Nanobody variants against an AbrB/MazE/SpoVT family protein

The target was an AbrB/MazE/SpoVT family DNA-binding domain-containing protein from Methanosarcinales, possibly just one domain of it.

Target sequence: MVDNEVKDFINREDRDFRVCTSCSGPVLVPLDMARAKPSDIEIKVGDNTLFVSIVMARYTRRIHKSMLDQYMWLLENGQGCELD

Starting nanobody, numbered sequentially along the chain: QVQLQESGGGLVQAGGSLRLSCAASGRTFSYYAIGWFRQAPGKEREFVAAISGTGRKTNYADSVKGRFTISRDNAKNTVYLQMNSLKPEDTAVYYCAAGLTLYSADDARYWGQGTQVTVSS

Predicted structure:
């Protein structure tokens, strides 16, 4: 369900991440950008946890590497709207 | 946007030490992996060392393991490369780089301008 490139990134960063929705679609962010919710699905990645919003979990079975590309874009351009 | 500036290069005798600094600007510095690459004349730019955004994971080229140490201070937006037991083969321009990952130079999103390290025999 989680692309190897995403697993490798989370492991190398050695911290928890959340998959949620941005204005431009799904994005992977650290928890200080989008706090985990009680309804999130939890996926273990090495020693870390990937939180997936329940909305995203209903739309996709795959945490795709394109969500890392979206994260890079967010870091370069800032948040244009709230992350859910 | 991240801007990177290297410092600390210079001339040193073999067996000596230098400490390189990479100062960064921007609010997003702590989200990027930071690494050092080097390029000697007539050679391709090669990976030296990288440190994760949190600072908890490091990795080194085999040629520098045990001699070089990378560290970061996110409060100061700075990454350091401590270079010990320097050899003439370490002579190169050293570049600081930032990206989400830094397995190779192609992974870098931002580059510094470089600092010369010259190790005399």
């Amino acid at each position: 369900m989680v692309d190897n490139e995403v697993k490798d990134f989370i492991n190398r960063e050695d911290r928890d991440f959340r998959v949620c929705t941005s204005c431009s679609g799904p994005v992977l962010v650290p928890l200080d950008m989008a706090r985990a919710k009680p309804s999130d699905i939890e996926i273990k990645v090495g020693d870390n946890t990937l939180f997936v919003s329940i909305v995203m979990a209903r739309y996709t079975r795959r945490i795709h590497k394109s969500m890392l590309d979206q994260y890079m874009w967010l870091l370069e351009n800032g948040q244009g709207c709230e992350l859910d | 946007q991240v801007q990177l500036q290297e410092s600390g290069g210079g001339l040193v005798q073999a067996g000596g030490s230098l400490r390189l600094s990479c100062a960064a600007s921007g609010r997003t510095f702590s989200y990027y992996a930071i690494g050092w690459f080097r390029q000697a004349p007539g050679k391709e730019r090669e990976f030296v060392a990288a440190i994760s955004g949190t600072g908890r994971k490091t990795n080194y080229a085999d040629s520098v393991k045990g001699r070089f140490t990378i560290s970061r201070d996110n409060a100061k937006n700075t990454v350091y490369l401590q270079m010990n037991s320097l050899k003439p083969e370490d002579t190169a321009v050293y570049y600081c780089a930032a990206g989400l990952t830094l397995y190779s130079a192609d992974d870098a999103r931002y580059w510094g301008q470089g600092t010369q390290v010259t190790v005399s025999s």

All structures and outcomes here were computed predictions, not laboratory measurements.

The first variant was p.Thr54Ser + p.Lys57Arg, both in CDR2. Thr54 had hydrogen-bonded to the backbone of target Glu13 and rested against Arg15, while Lys57 lay against target Arg12 and Asp14. Predicted binding was about the same, so the starting design remained the parent. Both conservative replacements kept those contacts, and Ser54 added a backbone hydrogen bond to Glu13, but binder Arg56 lost its salt bridge to target Asp14.

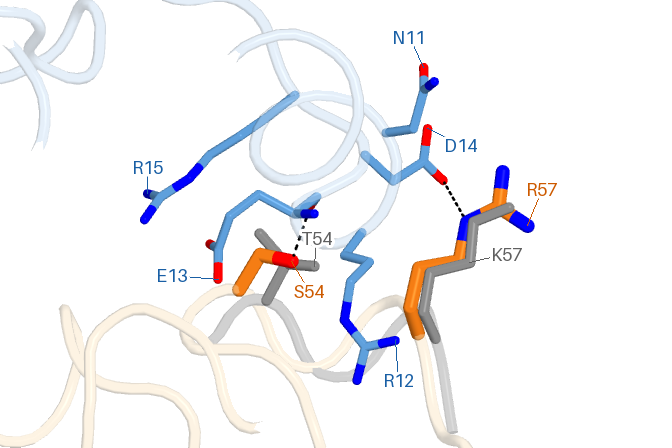
Binder p.Thr54Ser + p.Lys57Arg beside target residues Asn11 to Arg15, with old side chains gray, new ones orange and target residues blue. Each close-up shows one of several predicted models, with close polar atoms joined by dashes; some don't hold up in repeat predictions, and the text doesn't count them.

Next came p.Gly53Asn + p.Arg109Asn. The backbone of Gly53 had hydrogen-bonded to target Glu13, and Arg109 in CDR3 had formed a salt bridge with target Glu76. This variant was predicted to bind far more weakly, and it had no reliable pose. Removing the charge pair or crowding the glycine's position could each have been responsible.

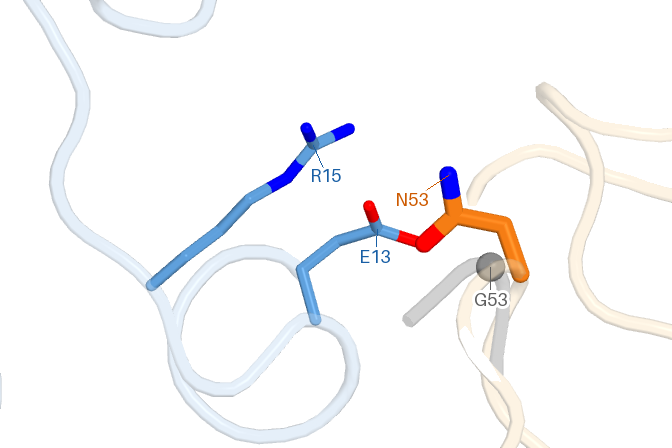
Binder p.Gly53Asn with target Glu13 and Arg15.

In p.Thr54Asp + p.Tyr110Gly, the threonine beside target Glu13 and Arg15 was replaced along with a CDR3 tyrosine that only grazed target Glu76. Predicted binding was much weaker, with no dependable placement of the nanobody. Aspartate may have been repelled by target Glu13 and Asp14, or glycine may have loosened CDR3.

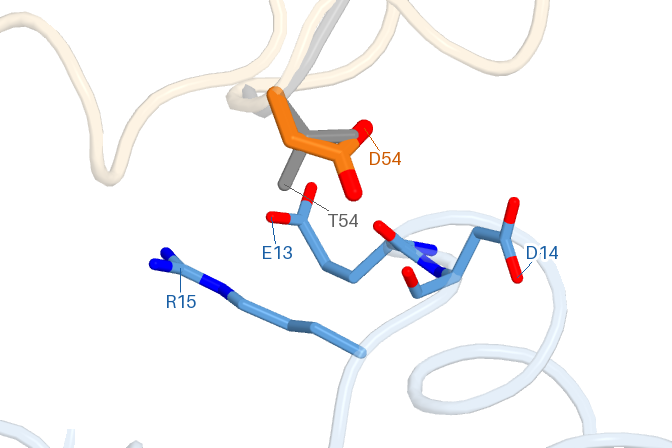
Binder p.Thr54Asp, laid onto the parent's pose, with target Glu13, Asp14 and Arg15.

The variant p.Ala33Met + p.Leu100Phe enlarged two side chains. Ala33 in CDR1 had scarcely reached target Glu13, and Leu100 in CDR3 had nestled against Phe9, Tyr71 and Met72 on the target's helices. Predicted binding was weaker. Met33 met target Arg12, while Phe100 touched Met72 and Leu75 but neither Phe9 nor Tyr71. Despite new hydrogen bonds elsewhere, binder Tyr32 lost its hydrophobic contacts and Gly53 its hydrogen bond, suggesting that the combined bulk shifted the fit.

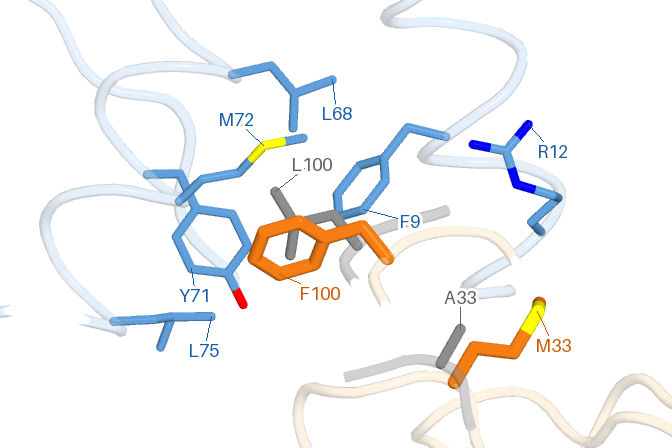
Binder p.Ala33Met + p.Leu100Phe with target Phe9, Arg12, Leu68, Tyr71, Met72 and Leu75.

With p.Gly53Arg + p.Tyr103Trp, the glycine bonded to target Glu13 changed together with a CDR3 tyrosine that leaned on target Arg12. The pair was predicted to bind much more weakly and gave no trustworthy pose. Arginine might have lacked room at position 53, close to the target's own positive Arg15, although the tryptophan could also have contributed.

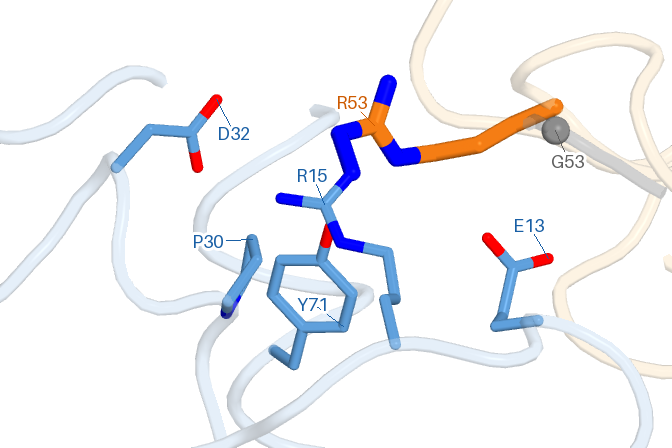
Binder p.Gly53Arg with target Glu13, Arg15, Pro30, Asp32 and Tyr71.

Then came p.Ser52Gln + p.Tyr110Trp. Ser52 in CDR2 had sat against target Glu13, and Tyr110 had brushed target Glu76. The result was weaker predicted binding and an uncertain pose. Both replacements were larger, so crowding was plausible, but no contacts were available to confirm it.

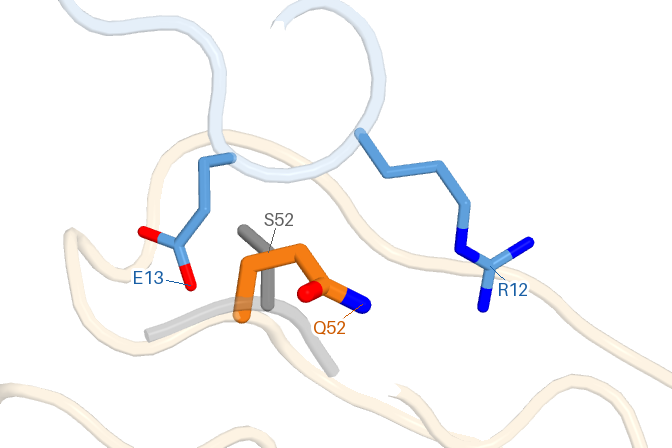
Binder p.Ser52Gln with target Arg12 and Glu13.

The combination p.Tyr31Ile + p.Gly53Arg paired a CDR1 change with another at the glycine facing target Glu13. Tyr31 had touched target Pro30, Asp32, Met33 and Leu75 and hydrogen-bonded to Asp32. Predicted binding was far weaker, and the complex could not be modelled with confidence. Isoleucine had no hydroxyl for that bond, but Arg53 had already appeared in a similarly poor variant, so the blame remained unclear.

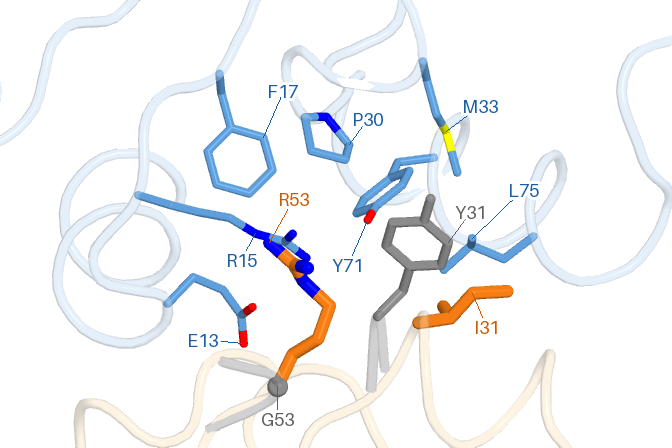
Binder p.Tyr31Ile + p.Gly53Arg, laid onto the parent's pose, with target Glu13, Arg15, Phe17, Pro30, Met33, Tyr71 and Leu75.

In p.Tyr31Ile + p.Ala33Asp, the same tyrosine, with its contacts around target Asp32, was changed alongside the alanine that skimmed target Glu13. This variant was predicted to bind far more weakly, again without a credible pose. Isoleucine probably could not match the tyrosine's reach, and Asp33 may have brought a negative charge too near Glu13.

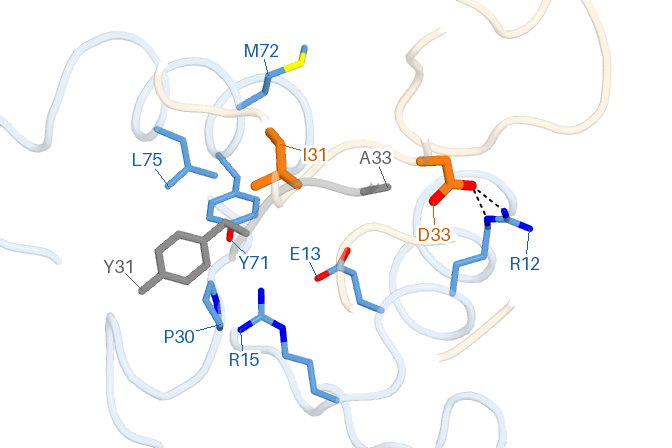
Binder p.Tyr31Ile + p.Ala33Asp with target Arg12, Glu13, Arg15, Pro30, Tyr71, Met72 and Leu75.

Both substitutions in p.Ser52Tyr + p.Lys57Pro fell in CDR2, where Ser52 had touched target Glu13 and Lys57 had lain along target Arg12 and Asp14. Predicted binding was weaker, and the pose was unresolved. A large ring may not have fitted at position 52, and proline could have distorted the loop.

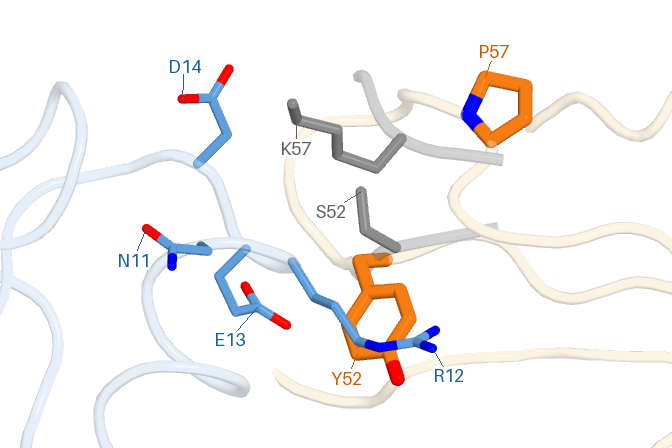
Binder p.Ser52Tyr + p.Lys57Pro with target Asn11 to Asp14.

The variant p.Lys57Arg + p.Tyr110Ala revisited the lysine beside target Arg12 and Asp14 and trimmed the tyrosine near target Glu76. It was predicted to bind about as tightly as the parent, which was kept. Arg57 added a salt bridge to Asp14 and a hydrogen bond to the backbone of target Asn11, while Ala110 made no consistent contact. Either the effects cancelled or neither mattered much.

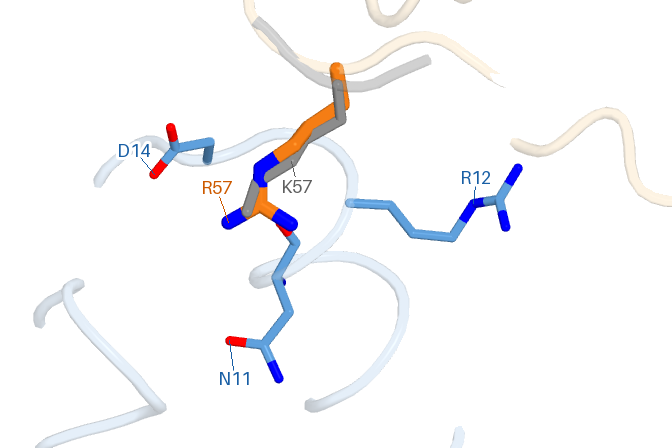
Binder p.Lys57Arg with target Asn11, Arg12 and Asp14.

Two tyrosines changed in p.Tyr32Phe + p.Tyr103Arg. Tyr32 in CDR1 had covered target Met72 and Leu75, and Tyr103 had rested on target Arg12. Predicted binding was stronger, and this variant became the parent. Phe32 kept both hydrophobic contacts, while Arg103 stayed against Arg12 and formed a salt bridge with target Asp8. Binder Thr101 also settled onto target Phe9 and Arg12, and binder Tyr110 onto Glu76. The new charge pair was a plausible source of the gain, though neither substitution was tested alone.

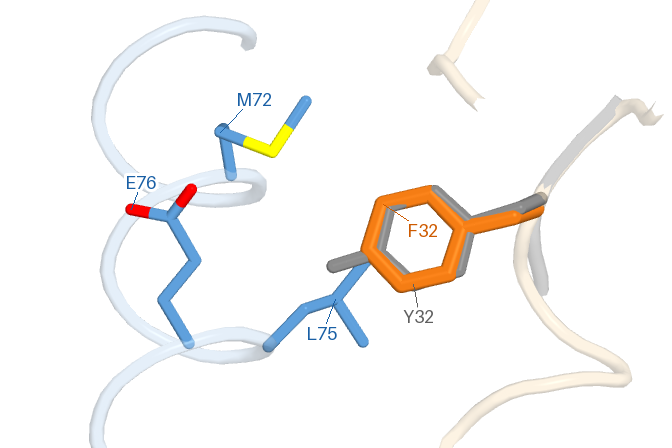
Binder p.Tyr32Phe with target Met72, Leu75 and Glu76.

Next, p.Gly53Pro + p.Arg103Tyr altered the glycine next to target Glu13 and reverted the arginine paired with target Asp8. The variant was predicted to bind more weakly than the new parent. Tyr103 touched only Arg12, and Pro53, which had no backbone NH to donate, touched Glu13 without a hydrogen bond. Binder Thr54, Leu100 and Thr101 each lost a contact too. This was consistent with a useful salt bridge, but proline could also have explained the loss.

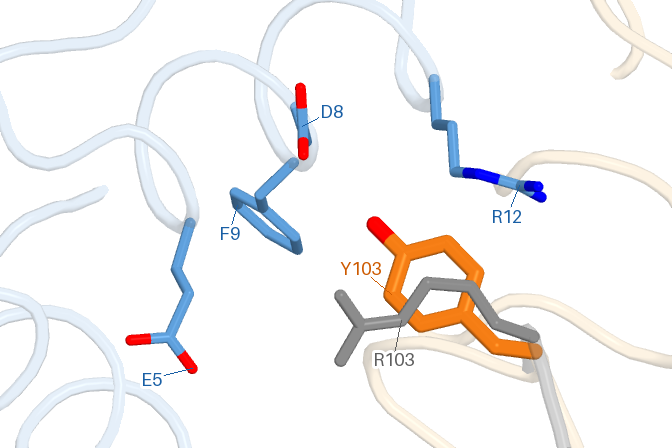
Binder p.Arg103Tyr with target Glu5, Asp8, Phe9 and Arg12.

Neighbors in CDR3 changed in p.Leu100Phe + p.Thr101Leu. In the parent, Leu100 had contacted target Phe9, Leu68, Tyr71 and Met72, and Thr101 had touched target Phe9 and Arg12. The pair was predicted to bind more tightly and was carried forward. Phe100 kept all of the leucine's contacts and added Leu75. Leu101 spread across target Glu5, Asp8, Phe9 and Arg12, with a backbone hydrogen bond to Arg12, although binder Arg103 left that residue. Fuller coverage of the helices probably helped. Phe100 had sat differently alongside Met33, so its fit seemed to depend on its surroundings.

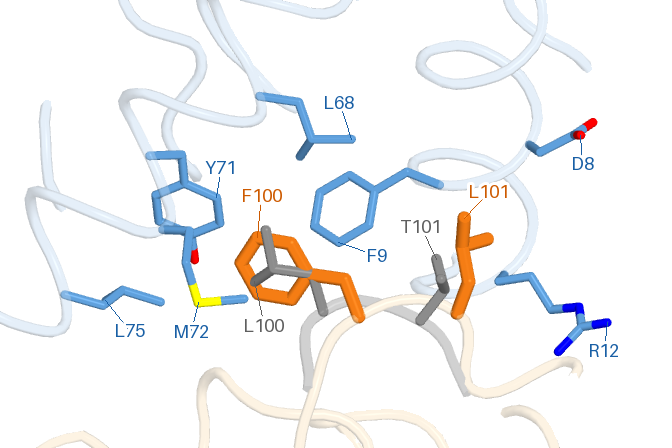
Binder p.Leu100Phe + p.Thr101Leu with target Asp8, Phe9, Arg12, Leu68, Tyr71, Met72 and Leu75.

In p.Thr54Gln + p.Lys57Glu, the threonine bonded to the backbone of target Glu13 was replaced, as was the lysine against target Arg12 and Asp14. Predicted binding came out weaker. Gln54 still touched target Arg15 but lost the hydrogen bond, and Glu57 placed its negative charge close to Asp14. Repulsion from this acidic stretch was a likely contributor.

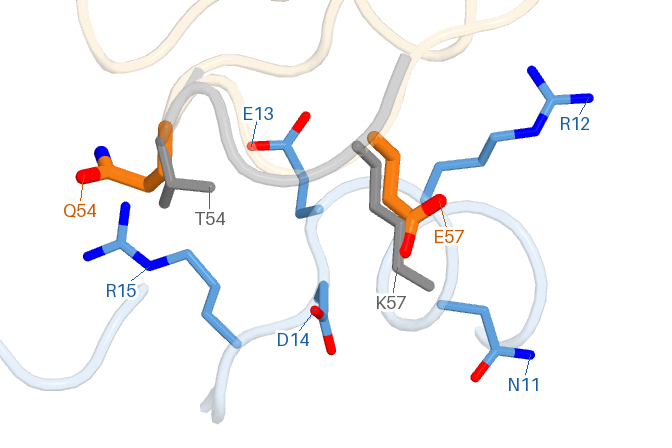
Binder p.Thr54Gln + p.Lys57Glu with target Asn11 to Arg15.

The variant p.Gly53Ser + p.Lys57Met addressed the same loop. In this parent, Gly53 made only marginal contact with target Glu13, and Lys57 still lay against target Arg12 and Asp14. Predicted binding was stronger, making this the new parent. Ser53 hydrogen-bonded to Glu13 through its backbone and to Glu13 and Arg15 through its side chain, while binder Thr54 gave up its bond to Glu13. Met57 kept the lysine's contacts without a charge. Serine was probably small enough to fit where asparagine and arginine may not have, though methionine could have shared the credit.

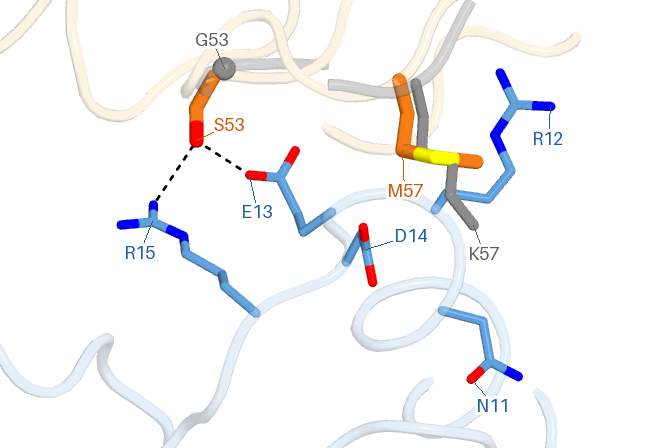
Binder p.Gly53Ser + p.Lys57Met with target Asn11 to Arg15.

Then came p.Tyr31Arg + p.Asp106Asn. Tyr31 had touched target Pro30, Met33 and Leu75 and hydrogen-bonded to Asp32, while Asp106 in CDR3 had no persistent contact. Predicted binding was essentially unchanged, and the parent stayed. Arg31 formed a salt bridge with Asp32 and kept Met33 and Leu75, but it lost Pro30 and approached the positive target Arg15. These effects may have balanced out. Asn106 remained uninvolved.

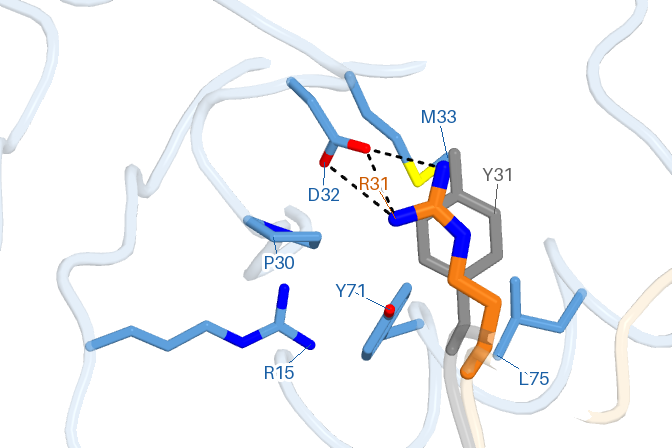
Binder p.Tyr31Arg with target Arg15, Pro30, Asp32, Met33, Tyr71 and Leu75.

In p.Phe100Asp + p.Tyr110Leu, the ring seated among target Phe9, Leu68, Tyr71, Met72 and Leu75 was replaced, together with a tyrosine that by now hydrogen-bonded to target Glu76. This variant was predicted to bind far more weakly. Asp100 lost Tyr71 and Leu75 and sat near the like charge of target Asp69, while Leu110 touched Glu76 without bonding. Putting a charge into a hydrophobic patch was probably the larger cost.

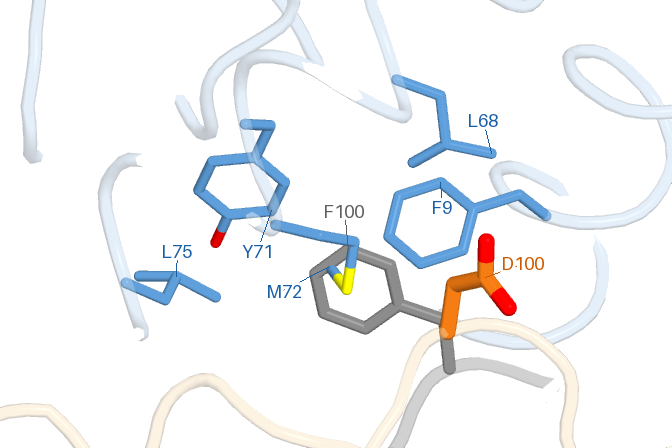
Binder p.Phe100Asp with target Phe9, Leu68, Tyr71, Met72 and Leu75.

The variant p.Phe32Val + p.Phe100Leu shrank two rings, Phe32 on target Met72 and Leu75, and Phe100 in the adjoining hydrophobic patch. Predicted binding was weaker. Both new residues fell short of Leu75, and binder Arg109 and Tyr110 lost packing against target Met72 and Glu76, respectively. The smaller side chains seemed to leave this surface underfilled.

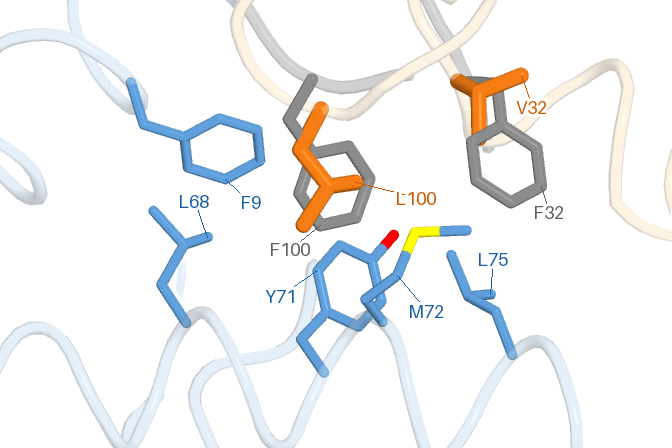
Binder p.Phe32Val + p.Phe100Leu with target Phe9, Leu68, Tyr71, Met72 and Leu75.

The best design overall carried p.Tyr32Phe + p.Gly53Ser + p.Lys57Met + p.Leu100Phe + p.Thr101Leu + p.Tyr103Arg. It was predicted to bind far more tightly than the starting nanobody, with a confidently modelled interface.

Final sequence: QVQLQESGGGLVQAGGSLRLSCAASGRTFSYFAIGWFRQAPGKEREFVAAISSTGRMTNYADSVKGRFTISRDNAKNTVYLQMNSLKPEDTAVYYCAAGFLLRSADDARYWGQGTQVTVSS

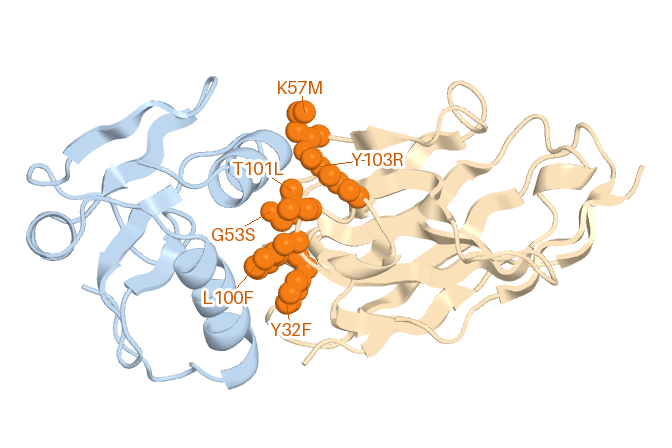
The whole final complex, with the target pale blue, the binder pale orange and side chains that differ from the start shown as orange spheres.

Since substitutions came in pairs, preferences at single positions remained inferences. The predictions favored hydrophobic coverage of target Phe9, Leu68, Tyr71, Met72 and Leu75, supplied by phenylalanines at binder positions 32 and 100, with leucine at 101 lying along the helix bearing Phe9. Around that core, they favored binder arginines facing target acids: Arg103 with Asp8, Arg109 with Glu76 and Arg56 with Asp14. Binder position 31 suited a long side chain able to bond with target Asp32, either tyrosine or arginine.

Along target Arg12 to Arg15, the predictions favored small polar residues at binder positions 52 to 54, including serine at 53, and a long, nonacidic side chain such as methionine at 57. They disfavored variants with acidic residues at binder positions 33, 54, 57 or 100, bulk at 52 or 53, proline at 53 or 57, isoleucine at 31, or smaller side chains at both 32 and 100.